Reading the interface of a minibinder against ribosomal protein bL17

The target is the bacterial large ribosomal subunit protein bL17: MRHRLAHRKLNRDSAGRKALLRGLATQLIEYGTVVTTIERAKELRKVVEPLVALARVDSVNNRRSAAATLYSKKSVGDLFSRVAPANATRQGGYTRILKLGLRPGDNARRAIIEFVEPTAIKAAETTAPVAAN

The starting binder has 90 residues: SLKEEFKEFMEENKEEFKKFKPKEGEKKSFLDFILYLQEKGDYRKAEKLIKLLLKFIREYIKLAEKYGIKNPEENLDEPIELLFELLKEQ

The site centres on target strands that carry T33, V35, L98, R110 and I112. Beside them lie a target helix bearing Q27 and Y31, a loop running from L100 to R103, and a stretch near the C-terminus that includes A124 and E125. The binder faces this surface with helices 2, 3 and 4.

All structures, and every gain or loss in binding, are computed predictions that no experiment has checked. Each design is compared with its parent, the best design up to that point.

What does N75F do? In the parent, this binder loop asparagine only grazes target L102.

Result: The replacement is expected to hurt, and N75 stays. The design has no dependable bound pose, so contacts cannot explain the loss.

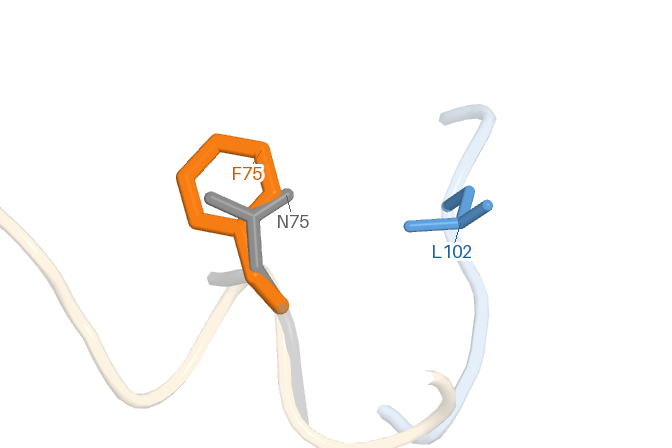
N75F overlaid on the parent's pose near target L102, with the old side chain gray, the new one orange and target residues blue. Dashes in these pictures mark polar contacts in a single prediction; only those that persist from model to model count as bonds in the text.

Binder I50, in helix 3, rests against target T33 and V35. How does I50A fare?

Result: Alanine is expected to hurt and is not kept. No reliable pose emerges, but a lone methyl group probably covers too little of the target strand.

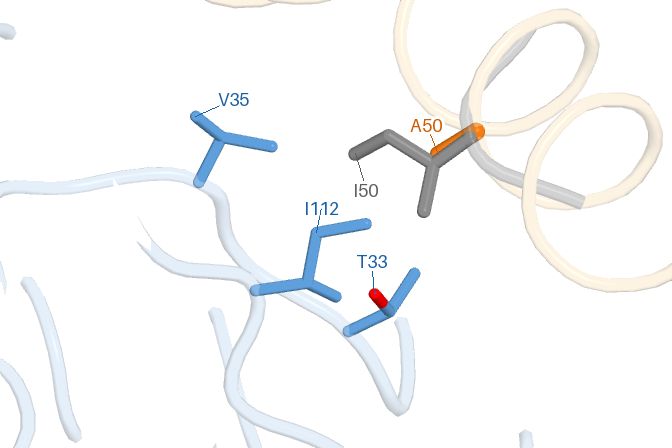
I50A placed on the parent's pose, with target T33, V35 and I112.

What about I50L, which offers the same target residues, T33 and V35, an isomer of isoleucine?

Result: This too is expected to hurt, so I50 remains. The pose is again uncertain. Since leucine matches isoleucine in size and hydrophobicity, the position of the branch may matter here.

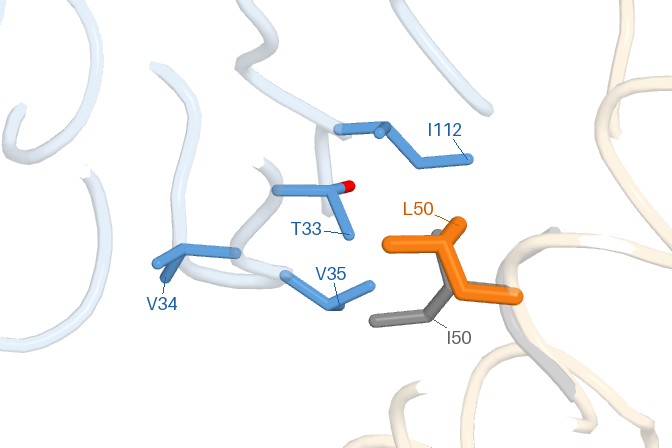
I50L placed on the parent's pose, with target T33, V34, V35 and I112.

Binder Q38, in helix 2, hydrogen-bonds to the backbone of target V35. What follows from Q38I?

Result: It is expected to hurt, and the parent stands. The binder cannot be placed with confidence. An isoleucine side chain cannot form hydrogen bonds, so losing that backbone link is a plausible cause.

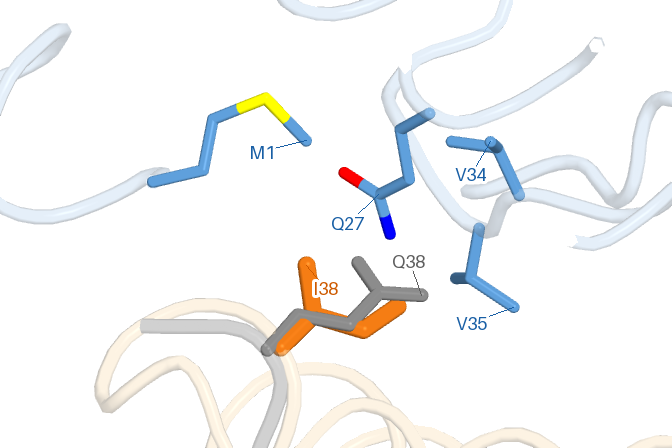
Q38I overlaid on the parent's pose, near target Q27, V34 and V35.

Binder L35, also in helix 2, lies against target V35 and R110. How does L35E compare?

Result: Glutamate is expected to help, and this design becomes the parent. E35 keeps both contacts and adds salt bridges to target R103 and R110. The pose shifts, bringing binder L31 against target R110 and letting binder Q38 touch and hydrogen-bond to target Q27. Glutamate likely suits this spot because its methylene groups can still pack while its carboxylate pairs with the arginines.

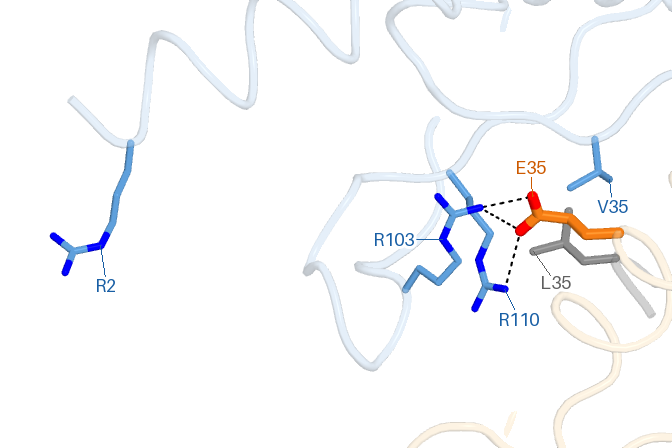
L35E with target V35, R103 and R110.

In helix 3, binder E47 leans on target Y31. What is the effect of E47I?

Result: The replacement is expected to hurt and is dropped. I47 touches both Y31 and T33 of the target, but binder E35 loses its salt bridge to target R103. The added packing may not repay that loss, or the position may prefer a polar group.

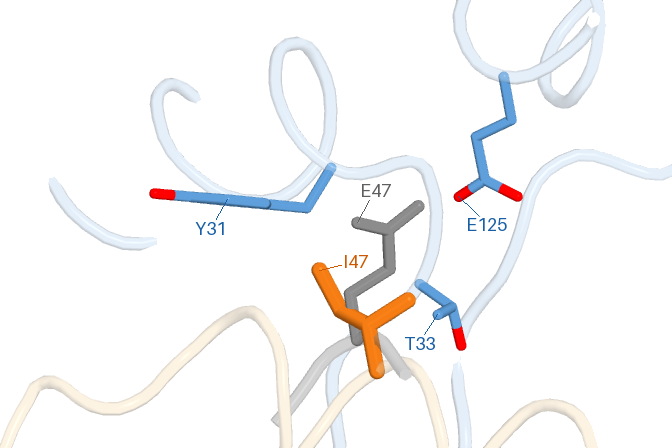
E47I with target Y31, T33 and E125.

What happens when L31D and Y43L are made together? Binder L31, in helix 2, contacts target L100 and R110, while binder Y43, in helix 3, contacts target Q27 and Y31.

Result: The pair is expected to hurt, and neither is kept. In a shifted pose, D31 retains its neighbours and forms salt bridges with target R103 and R110, while L43 reaches only target Y31. Target R103 also gains binder D32 as a partner and loses binder E35. The acids may be competing for the same arginines while packing suffers, but the two replacements cannot be judged separately.

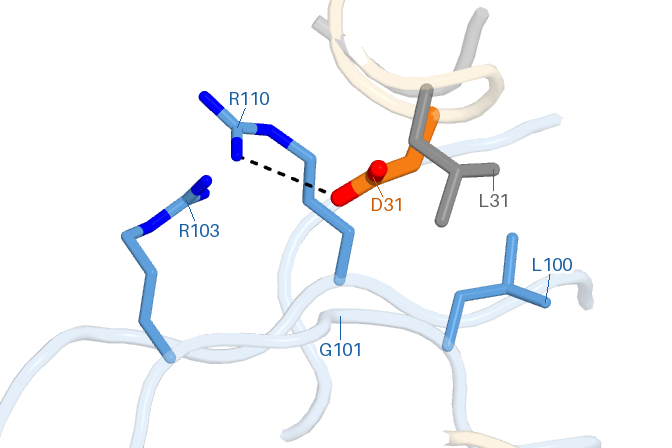
L31D with target L100, G101, R103 and R110.

Binder L54, in helix 3, sits against target I112 and E114. How does L54N do?

Result: Asparagine here is expected to hurt, so leucine stays. N54 hydrogen-bonds to target E114 but no longer packs against target I112. Binder E35 also loses its bridge to target R103, and binder Q38 its hydrogen bond to target Q27. The new polar link seems a poor trade for hydrophobic contact.

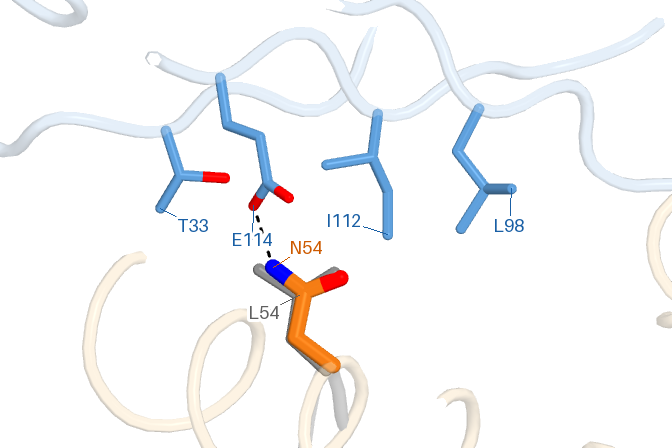
L54N with target T33, L98, I112 and E114.

Binder Q38 now touches target Q27 and hydrogen-bonds to it and to the target V35 backbone. Binder I80, in helix 4, just brushes target L100. What do Q38R and I80A do together?

Result: They are expected to hurt badly, and the parent is unchanged. There is no trustworthy pose to inspect. Disrupting the glutamine's hydrogen bonding would fit the Q38I result, though I80A may share the blame.

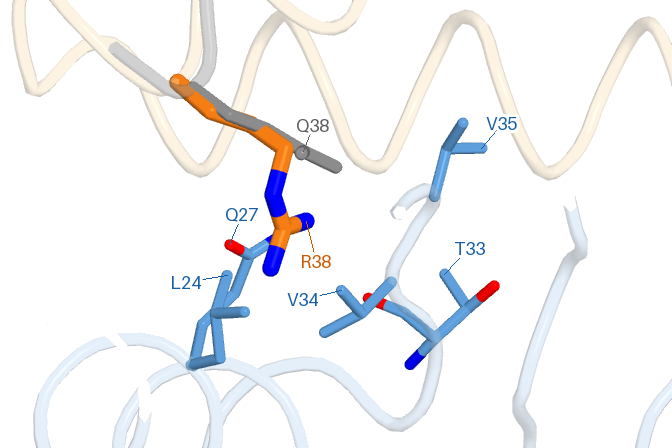
Q38R overlaid on the parent's pose, with target L24, Q27, T33, V34 and V35.

What comes of combining E47N with D77E? Binder E47 contacts target Y31, and binder D77, in helix 4, hydrogen-bonds to the backbone of target G101.

Result: The combination is expected to help, and both replacements pass into the new parent. N47 stays against target Y31 and adds a hydrogen bond to target T33. E77 packs against target L100 and R103 and forms a salt bridge with target R110. The backbones of binder L76 and E77 both hydrogen-bond to that of target L100. The longer acid plausibly reaches the arginine more easily, and the amide suits threonine's hydroxyl, but neither replacement can be credited alone.

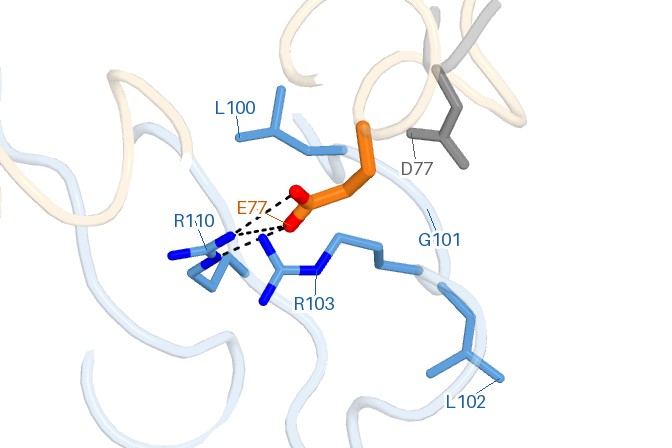
D77E with target L100, G101, L102, R103 and R110.

Binder I50 now covers target T33, V34 and V35, and binder L54 meets target I112. How does a design with I50N and L54M compare?

Result: This design is expected to hurt binding severely and is set aside. N50 hydrogen-bonds to the backbone of target T33 and V35, and M54 touches target V35 and I112. The binder moves, so that its E39 forms a salt bridge with target R40 and its Y43 meets target Y71. Meanwhile binder L31 leaves target V35 and L100, and binder I34 leaves target V35. A disrupted hydrophobic centre is the likely cost, in line with the other replacements of I50, although M54 may contribute.

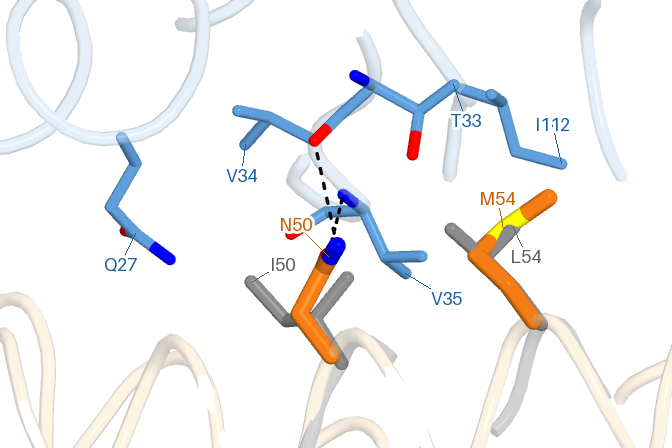
I50N and L54M, with the parent overlaid on the new pose, near target T33, V34, V35 and I112.

Binder S29, in a loop, makes only glancing contact with target R110. What does S29D bring?

Result: It is expected to hurt, and serine is retained. D29 forms a salt bridge with target R110, but binder L76 and E77 lose their backbone hydrogen bonds to target L100. Another acid at an arginine that already has partners may add little while disturbing the backbone pairing.

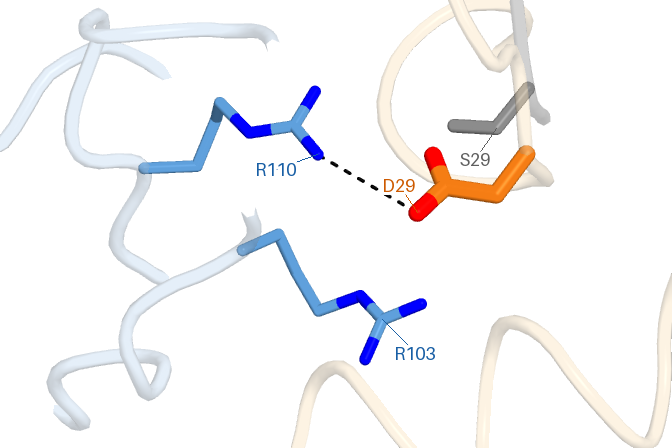
S29D with target R103 and R110.

What is the outcome of K28W with E35Y? Binder K28, in a loop, has no lasting contact with the target, while binder E35 forms a salt bridge with target R110.

Result: Together they are expected to hurt a great deal, and neither is carried forward. W28 finds no steady partner. Y35 lies against target V35, T36 and R110 and hydrogen-bonds to the backbone of target T36 and T37, but the salt bridge is gone. Binder L31 also loses target V35, and binder L76 its backbone bond to target L100. The missing charge is a likely cause, though an effect of W28 cannot be excluded.

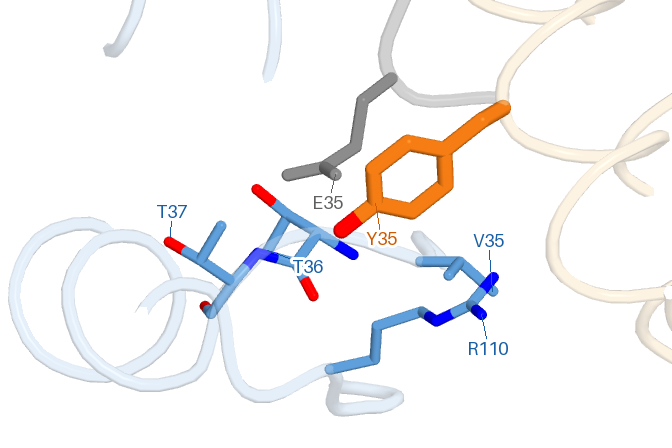
E35Y with target V35, T36, T37 and R110.

Binder K51, in helix 3, holds no stable contact with the target in the current parent. What does K51L do?

Result: Leucine is expected to help, and it joins the parent. L51 packs against target A124. A nonpolar side chain probably settles on that alanine more readily than a flexible, charged lysine does.

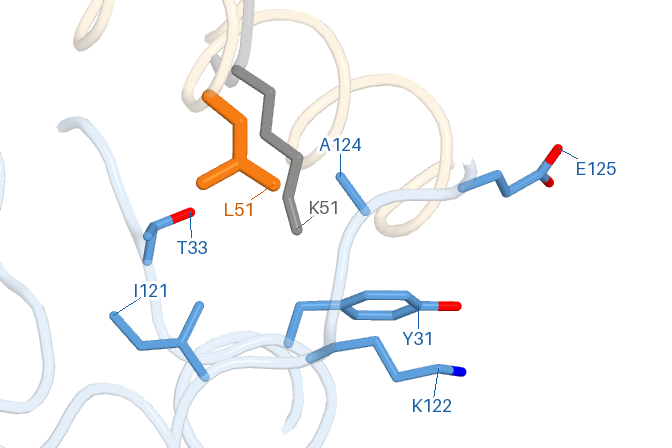
K51L with target Y31, T33, I121, K122, A124 and E125.

Binder N75 skims target L100 and L102. Binder E77 contacts target L100, L102 and R103, pairs backbones with that L100, and forms a salt bridge with target R110. How do N75V and E77Q fare together?

Result: The pair is expected to hurt sharply, so the parent stands. V75 has no steady contact, and Q77 only touches target L102 and hydrogen-bonds to its backbone. Binder I50 gains contact with target I112, but binder L31 loses target V35, binder D32 its bridge to target R103, and binder L76 its backbone bond to target L100. Removing the charge at 77 may loosen this whole region, though N75V could also matter, as N75F did alone.

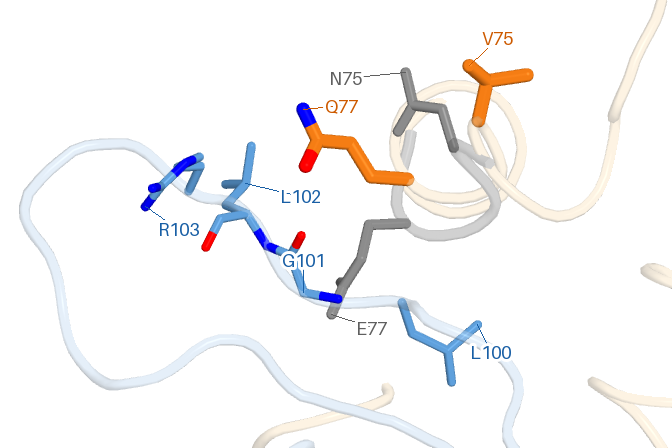
E77Q and N75V, with the parent overlaid on the new pose, near target L100, G101, L102 and R103.

Binder E35 rests on target V35 and pairs with the charge of target R110. What happens with E35H?

Result: Histidine is expected to hurt greatly, and glutamate stays. H35 makes no persistent contact with the target. Taken with the leucine and tyrosine designs, this suggests that the position depends on a negative charge.

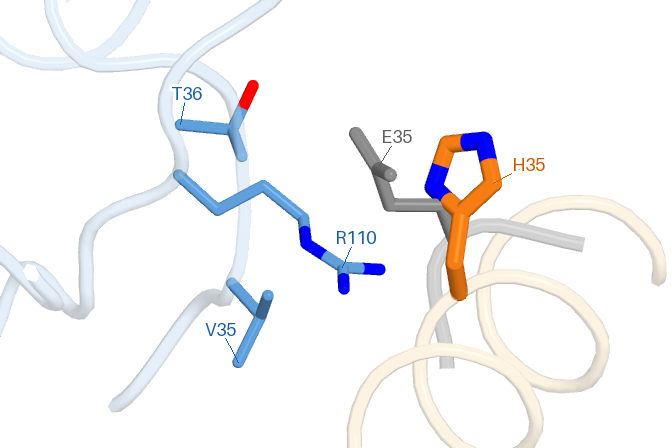
E35H with target V35, T36 and R110.

The best design carries L35E, E47N, K51L and D77E. It has a confidently modelled interface and is predicted to bind far better than the start.

Its sequence is: SLKEEFKEFMEENKEEFKKFKPKEGEKKSFLDFIEYLQEKGDYRKANKLILLLLKFIREYIKLAEKYGIKNPEENLEEPIELLFELLKEQ

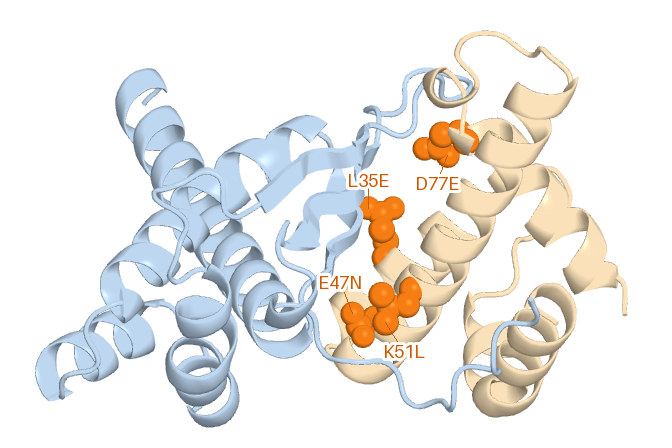
The whole final complex, with the target pale blue, the binder pale orange and side chains that differ from the start as orange spheres.

The predictions favor a binder with a hydrophobic centre laid over the target's strands. Binder L31, I34 and I50 gather around target V35, binder L54 covers target I112, and binder I57 and L76 meet target L98. Position 50 does best with isoleucine among the residues tried, and leucine at binder position 51 extends the nonpolar contact to target A124.

Around that centre, they favor well-placed acids and neutral polar groups. Binder D32, E35 and E77 all engage target R110, with D32 also reaching target R103, and the evidence is clearest for glutamate at 35. Binder Q38 hydrogen-bonds to target Q27 and the V35 backbone, and binder Y43 covers target Q27 and Y31. Binder N47 bonds to target T33, although its predicted benefit is seen only together with E77.

The predictions argue against shrinking or reshaping binder I50, putting polar residues in the hydrophobic centre, replacing binder Q38 or N75, and giving up the charge at 35 or, less certainly, 77. Extra acids at binder positions 29 and 31 form salt bridges, yet the designs that carry them rank lower. A new contact is best weighed against what it displaces, especially the packing on target V35 and the backbone pairing with target L100.